# Design review: a minibinder for a bacterial antibiotic biosynthesis monooxygenase

The binder covers a mostly helical patch of this bacterial antibiotic biosynthesis monooxygenase, where hydrophobic side chains lie among glutamates and arginines. Every structure and binding outcome here comes from prediction, not measurement.

Target sequence: MSHAGFARLPEPPYFAVVFSSQRTPGDRGYDEMSSRMAELAMTQPGYLGAESARDQQGFGITVSYWDSLDAIKQWKRHSEHRIAQEFGIAEWYQHYELRIAEVKYAYGKRQG

Starting design: DRAAREADARAGRKLERVHNLLKRLYAARPGTPRFARLVRQVSRALRRLQAANARNRRAGTPLGRDPHFTTAINLLAFFFRRRIERARQ

Here is the predicted structure of the unmutated complex.
Amino acid sequence: MSHAGFARLPEPPYFAVVFSSQRTPGDRGYDEMSSRMAELAMTQPGYLGAESARDQQGFGITVSYWDSLDAIKQWKRHSEHRIAQEFGIAEWYQHYELRIAEVKYAYGKRQG
Amino acid sequence: DRAAREADARAGRKLERVHNLLKRLYAARPGTPRFARLVRQVSRALRRLQAANARNRRAGTPLGRDPHFTTAINLLAFFFRRRIERARQ
Repeated sequence: MSHAGFARLPEPPYFAVVFSSQRTPGDRGYDEMSSRMAELAMTQPGYLGAESARDQQGFGITVSYWDSLDAIKQWKRHSEHRIAQEFGIAEWYQHYELRIAEVKYAYGKRQG
Repeated sequence: DRAAREADARAGRKLERVHNLLKRLYAARPGTPRFARLVRQVSRALRRLQAANARNRRAGTPLGRDPHFTTAINLLAFFFRRRIERARQ
């Protein structure tokens, strides 16, 4: 039984890239491009998973999980990702913050 | 083979040129001669890149077969259209 929205992650440690953003209003194409970037990220060495949510006012948080800082660095250098970030920031976001953190401990309640 | 690698290298350089020109277009002020010039430069470079990719796809080169390379081209084209549309508003 799948758990929609939750990443399946290994035992820590691993790294999280936290992208918080406020969308611009009415920009079509965002969902398609964000889906393509998610698909591309899944193919990258060191990718572990991602979790994302966005409210009706356009504020959202996406967390991607990686096995190393080097993996994050290589993903940042990927040409499709660079293009989407460089121009997408200008088109899609009024405000954004990106934070990189090491996850040292994790626990939770799983349904199932 | 060497011919396929050389064709792919040329397409890669064309993609880089479009990328750099588009960055400049995004930074340029609409309504200026520089903005108009950059629109023409991006348009021309993008057409050349698309043509090169089409040839490489027909020839079956590694980049021509790579859907990620085509996606990168489509992303550049999409953002080019967005920049033009915003400049008209």

The 89-residue binder meets this surface with helices 1 and 3. Each variant is built on the working design, the best so far, and compared with it. Residues belong to the binder unless marked as the target's.

## 1. Ala3Glu, Tyr26Arg, Ile84Glu

If these replacements are introduced, the predicted verdict is severe impairment. Only Tyr26, on helix 1, has steady contacts beforehand: it lies against target Phe87, Ala90 and Glu91 and hydrogen-bonds to that glutamate. Losing its ring is a plausible cause, although the variant has no reliable pose to inspect.

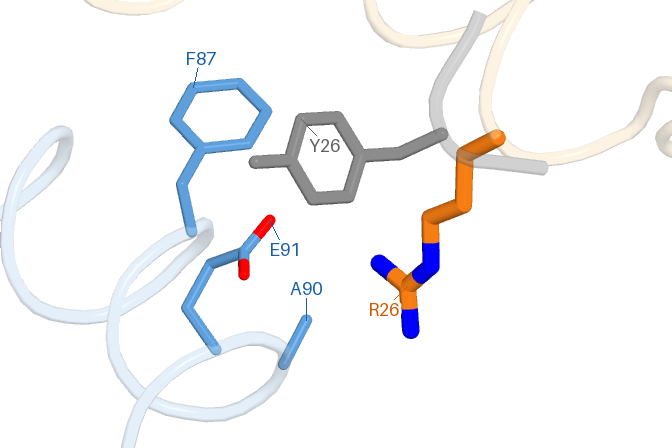
Tyr26Arg overlaid on the earlier pose near target Phe87, Ala90 and Glu91, with the old side chain gray, the new orange and target residues blue. Each close-up shows one of several predicted models, with close polar atoms joined by dashes; the text counts only contacts that most of the models share.

## 2. Ala72Trp, Arg86His

Swap in this helix 3 pair and the binder ends up weaker in prediction, its placement uncertain. Ala72 only grazes target Glu80 and Ile83, while Arg86 forms a salt bridge with target Glu91. Tryptophan may be too bulky, and a mostly neutral histidine is unlikely to keep the bridge.

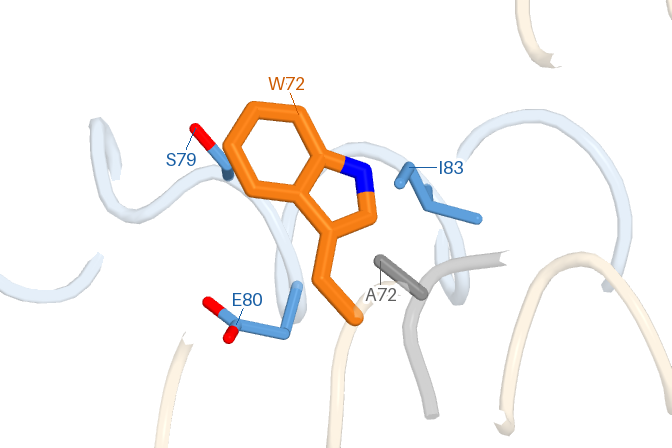
Ala72Trp beside target Ser79, Glu80 and Ile83.

## 3. Tyr26Leu, Leu75Ala

Introduced into the working design, these replacements produce a large predicted loss in binding. Leu75 on helix 3 reaches target Met33, Met37 and Glu80, which alanine is probably too short to do. The Tyr26 ring and hydroxyl also disappear, and no dependable pose remains.

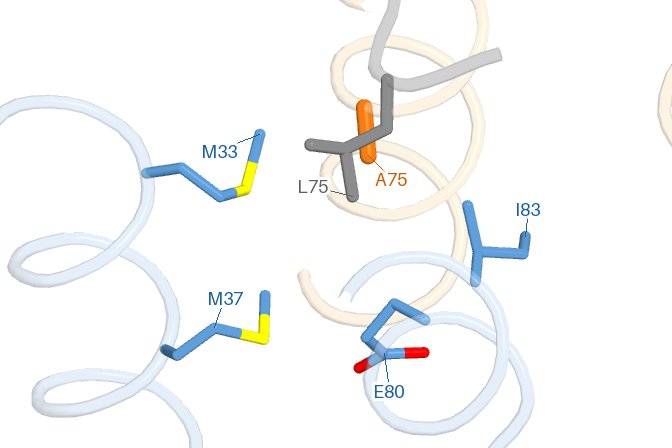
Leu75Ala with target Met33, Met37, Glu80 and Ile83.

## 4. Ala72His, Leu76Trp, Arg86Asn

This combination is computed to be strongly unfavorable. Ala72 and Leu76 both sit by target Ile83, where two added rings could crowd the helices apart, and asparagine lacks the charge that pairs Arg86 with target Glu91. Without a trustworthy pose, both explanations are inferences.

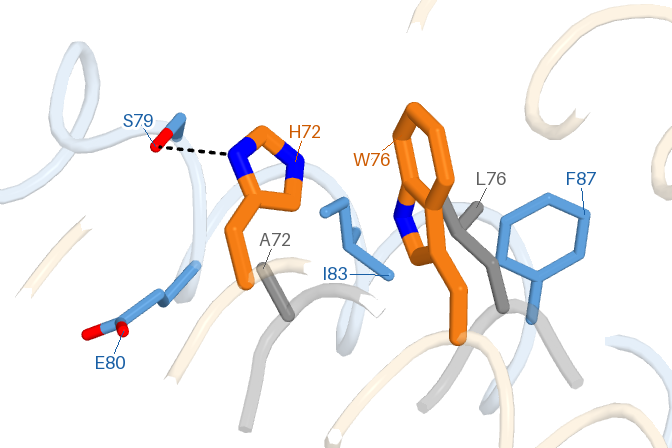
Ala72His and Leu76Trp near target Ser79, Glu80, Ile83 and Phe87.

## 5. Phe78Leu, Arg86Tyr

This variant's modelled binding underperforms the working design, and its position is unresolved. Phe78 on helix 3 rests against target Gly29 and Trp92. Leucine may fill that space less well, while tyrosine gives up the Arg86 salt bridge.

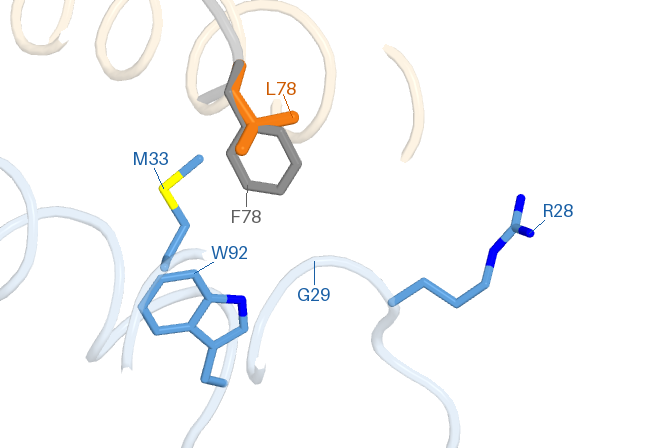
Phe78Leu overlaid on the earlier pose near target Arg28, Gly29, Met33 and Trp92.

## 6. His19Phe, Asn20Gln

Predicted binding after these helix 1 replacements is better, and both enter the working design. His19 hydrogen-bonds to target Glu86 and touches target Phe87; phenylalanine trades that bond for broader packing across target Arg82, Ile83, Glu86 and Phe87. Gln20 just brushes target Arg82, which gains a salt bridge from binder Glu16. The nonpolar ring seems the likelier contributor, but it is not tested alone.

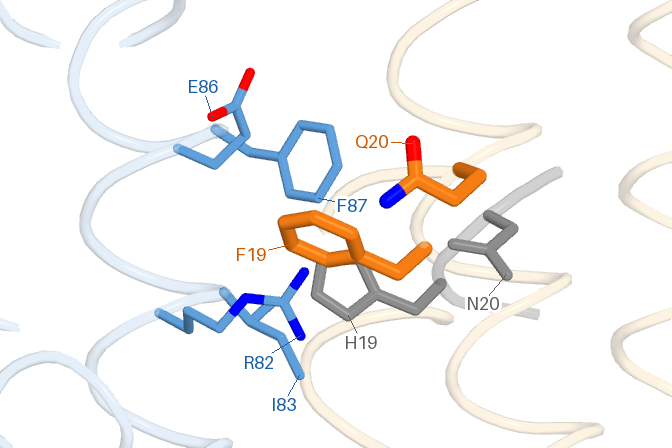
His19Phe and Asn20Gln with target Arg82, Ile83, Glu86 and Phe87.

## 7. Glu16Ser, Leu22Phe, Tyr26Phe, Arg83Lys

If these four are introduced, the expected result is much poorer binding, with no settled pose. Serine cannot keep the new bridge to target Arg82, and Phe26 lacks the hydroxyl for bonding to target Glu91. Enlarging Leu22 may also disturb its fit against target Phe87.

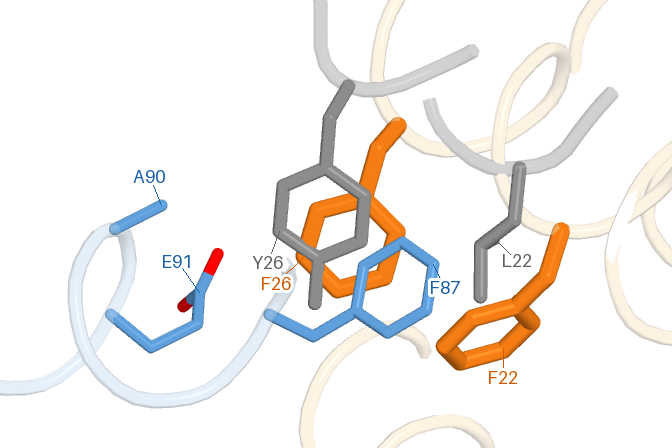
Tyr26Phe and Leu22Phe near target Phe87, Ala90 and Glu91.

## 8. Leu15Phe, Arg65Gln, Asp66Asn, Thr71Asn

Swap these in and the binder is predicted to be stronger, so all four are carried forward. Phe15 on helix 1 reaches target Ile83, where leucine made no steady contact. Asn71 on helix 3 keeps threonine's contact with target Glu80 but not target Arg36, and loop positions 65 and 66 stay off the interface. Ala72 now settles against target Ser79 and Glu80, and Leu75 against target Ile83. No single replacement can take the credit.

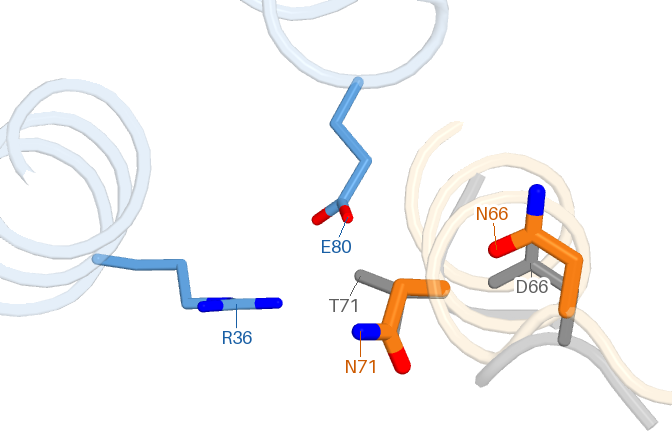
Thr71Asn and Asp66Asn with target Arg36 and Glu80.

## 9. Ala72Lys, Phe79Thr, Arg82Tyr

In the working design, this trio produces a large computed loss in binding and leaves no reliable pose. Phe79 is central, nestling among target Ile83, Ala84, Phe87, Gly88, Glu91 and Trp92, and threonine probably leaves a gap there. Binder Arg82 also forfeits its bridge to target Glu91, while lysine may crowd position 72.

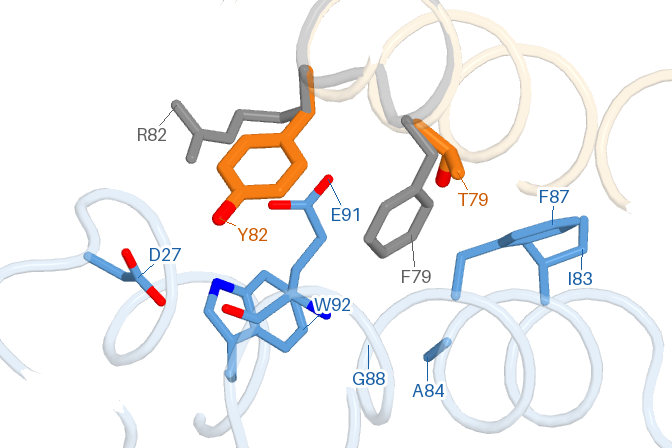
Phe79Thr and Arg82Tyr overlaid on the earlier pose, with target residues including Ile83, Phe87, Glu91 and Trp92.

## 10. Ala4Leu, Phe78Val

The prediction for this pair is unfavorable. Position 4 has no lasting target contact in either form. Phe78 now leans on target Met33 and valine loses that contact, suggesting that reach matters here.

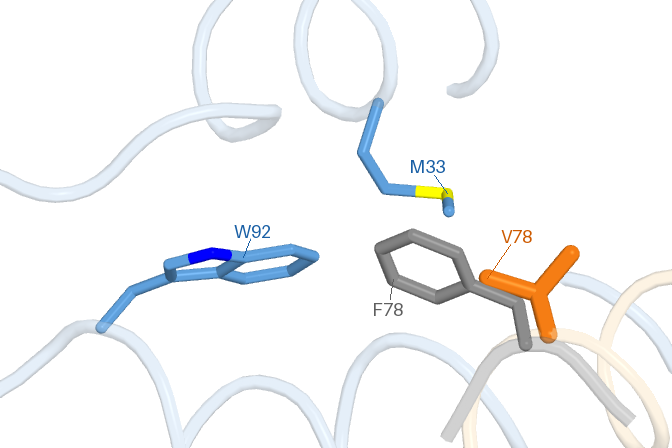
Phe78Val beside target Met33 and Trp92.

## 11. Phe15Gln, Leu22Val, Ala72Asp, Arg83Val

This variant's predicted binding falls far below the working design's. Gln15 lets go of target Ile83, though Val22 still meets target Phe87. Asp72 hydrogen-bonds to target Ser79 and the backbone of target Glu80, but brings negative charge close to that glutamate. Repulsion may outweigh the new bonds, and His68 also loses its contacts with target His78 and Glu80.

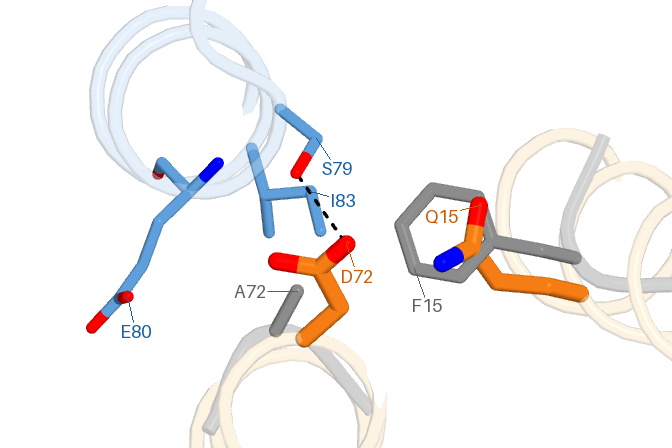
Ala72Asp and Phe15Gln with target Ser79, Glu80 and Ile83.

## 12. Phe19Pro, Leu75Phe, Arg82Met

Modelled binding after these replacements is far worse. Proline, which tends to disrupt helices, surrenders nearly all of Phe19's packing, and Glu16 loses its salt bridge. Met82 touches target Arg28 instead of pairing with target Glu91. Phe75 spreads over target Met33, Arg36, Met37, Glu80 and Ala84, but this wider contact does not rescue the variant.

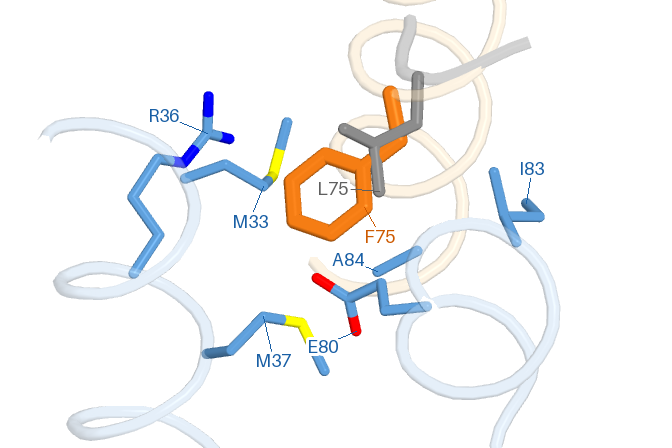
Leu75Phe among target Met33, Arg36, Met37, Glu80, Ile83 and Ala84.

## 13. Gly12Glu, Gln50Arg, Asn74Asp

If these charges are introduced, one per helix, the predicted verdict is impairment. None of the positions steadily touches the target before or after. Ala72 slips from target Glu80 and Arg86 stops packing against target Glu91, but the contacts offer no clear cause.

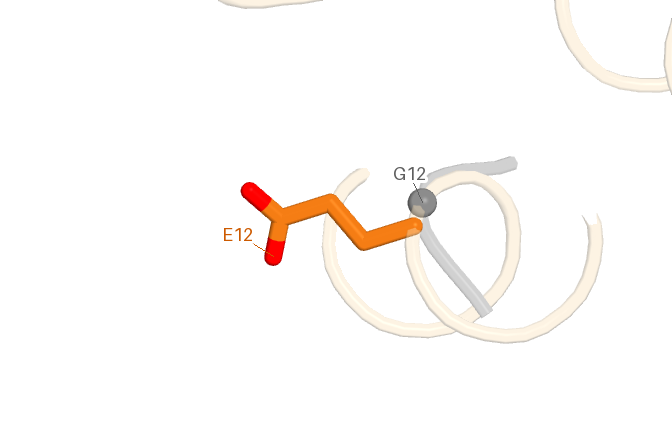
Gly12Glu, with no target residue near enough to draw.

## 14. Leu22Pro, Ala72Leu, Leu76Asn

Swap in these three and the binder is expected to be far weaker, with no clear placement. Proline may distort helix 1 where Leu22 meets target Phe87, and asparagine puts a polar amide where Leu76 covers target Ile83. Extra bulk at position 72 could add to the cost.

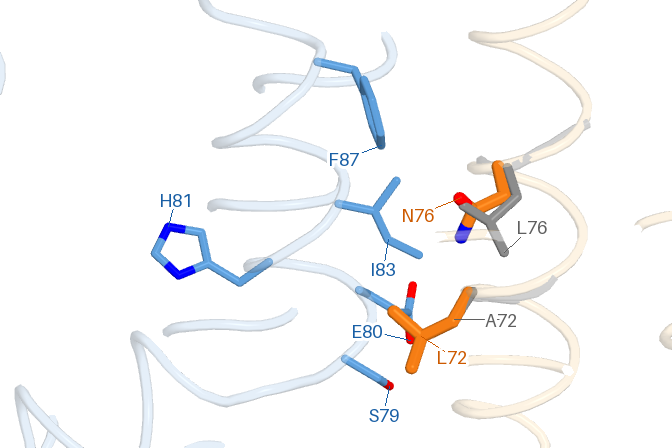
Ala72Leu and Leu76Asn overlaid on the earlier pose near target Ser79, Glu80, His81, Ile83 and Phe87.

## 15. Leu22Glu, Ala72Val

Together these replacements produce a steep predicted loss in binding and an uncertain pose. Glutamate is a poor chemical substitute for leucine against target Phe87. Branched valine favors helices less than alanine and may not fit beside target Ser79 and Glu80.

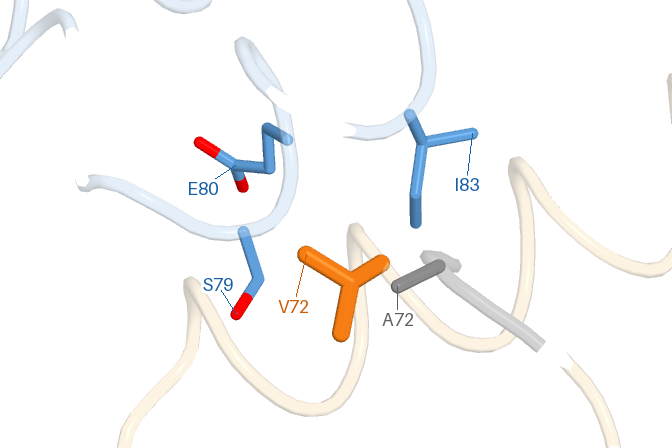
Ala72Val near target Ser79, Glu80 and Ile83.

## 16. Phe15Tyr, Glu16Trp, Phe19Asp, Arg83His

This set is computed to be highly unfavorable, and the binder cannot be placed reliably. Aspartate replaces the Phe19 ring with a charge near target Glu86 and the hydrophobic Ile83 and Phe87, a likely mismatch. Trp16 cannot form the salt bridge to target Arg82.

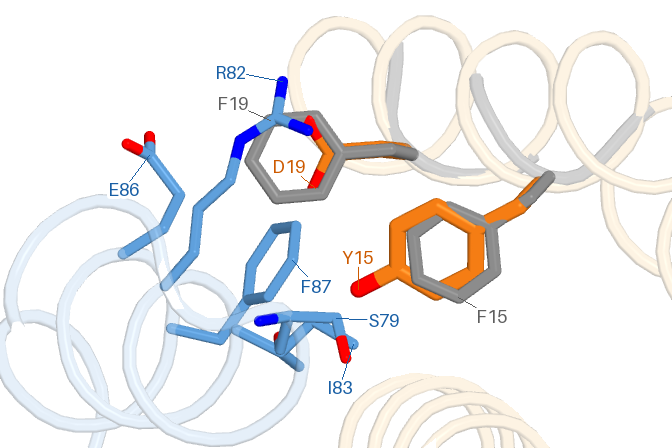
Phe19Asp and Phe15Tyr overlaid on the earlier pose near target Ser79, Arg82, Ile83, Glu86 and Phe87.

## 17. Asn71Glu, Ala72Gln, Arg82Lys

This variant's modelled binding greatly underperforms the working design. Glu71 sits close to target Glu80, probably repelling it, and His68 loses its hydrogen bond there. Lys82 keeps the positive charge but not the bridge to target Glu91, perhaps lacking arginine's reach. Gln72 adds contact with target Ile83, to no net benefit.

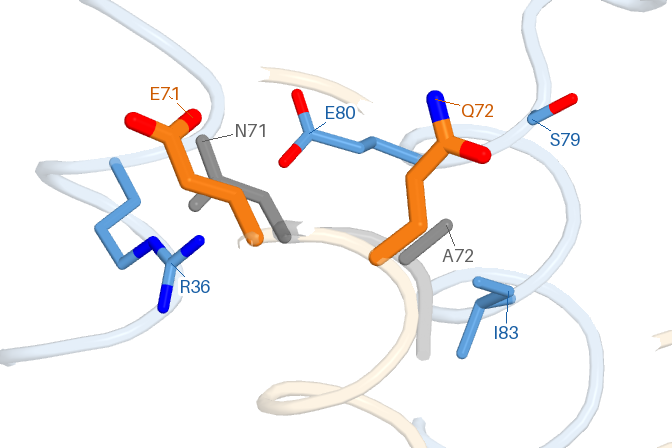
Ala72Gln and Asn71Glu with target Arg36, Ser79, Glu80 and Ile83.

## 18. Lys14Glu, Phe15Thr, Arg34Glu

Predicted binding after these replacements is better, and all three are kept. None of the new side chains steadily touches the target. Phe15's contact with target Ile83 disappears, as does some packing by Ala72, Leu75 and Arg86, so the contacts do not explain the gain. Reducing the binder's considerable positive charge is one untested possibility.

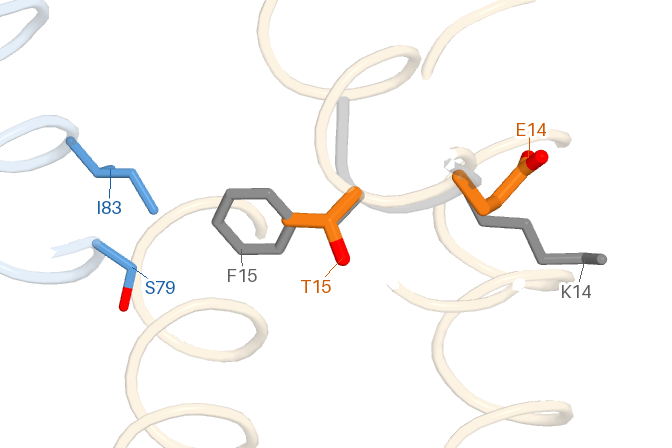
Phe15Thr and Lys14Glu with target Ser79 and Ile83.

## 19. Phe19Tyr, Gln20Met, Leu76Arg

If these are introduced, the predicted verdict is heavy impairment, with no credible pose. Arginine brings charge to Leu76's place against target Ile83, and tyrosine adds a hydroxyl to the well-packed Phe19 ring. Either could be costly to bury, whereas Gln20 has little contact to lose.

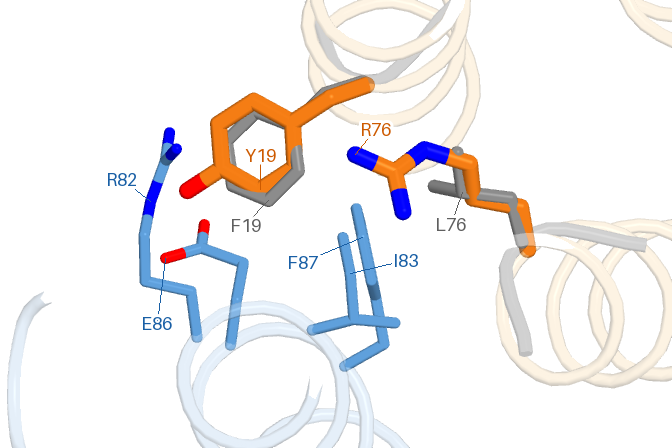
Phe19Tyr and Leu76Arg near target Arg82, Ile83, Glu86 and Phe87.

## The final design

Variant 18 is the overall best, with a confidently modelled interface and predicted binding far better than the start's. It carries Lys14Glu, Leu15Thr, His19Phe, Asn20Gln, Arg34Glu, Arg65Gln, Asp66Asn and Thr71Asn.

Final sequence: DRAAREADARAGRETERVFQLLKRLYAARPGTPEFARLVRQVSRALRRLQAANARNRRAGTPLGQNPHFTNAINLLAFFFRRRIERARQ

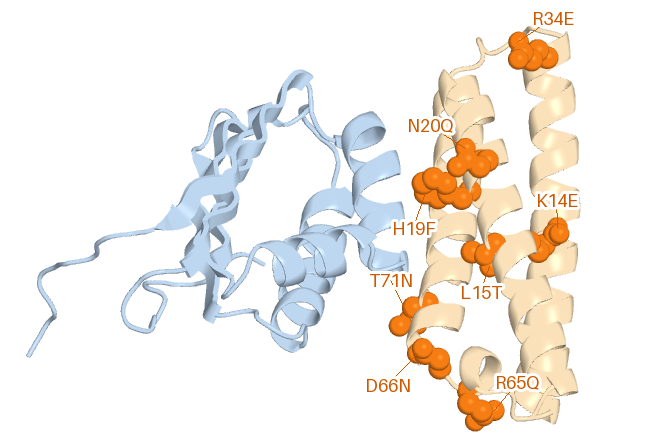
The final complex, with the target pale blue, the binder pale orange and side chains that differ from the start as orange spheres.

## What this target wants

Every variant combines replacements, so preferences at single positions are inferred. The predictions favor hydrophobic cover over target Ile83 and Phe87: phenylalanine at binder positions 19 and 79, leucine at 22 and 76, and Tyr26, which also hydrogen-bonds to target Glu91. Leu75 and Phe78 extend that cover toward target Met33 and Trp92. Position 15 does not need a ring.

Around this core, they favor complementary polar partners: Glu16 for target Arg82, His68 and a neutral residue at 71 for target Glu80, and arginines at 82 and 86 for target Asp27 and Glu91. Alanine is the safest choice at 72, since every variant replacing it fares worse.

The predictions argue against charged or polar substitutes in the core, shrinking its aromatic side chains, prolines in the contact helices and acidic residues beside target Glu80.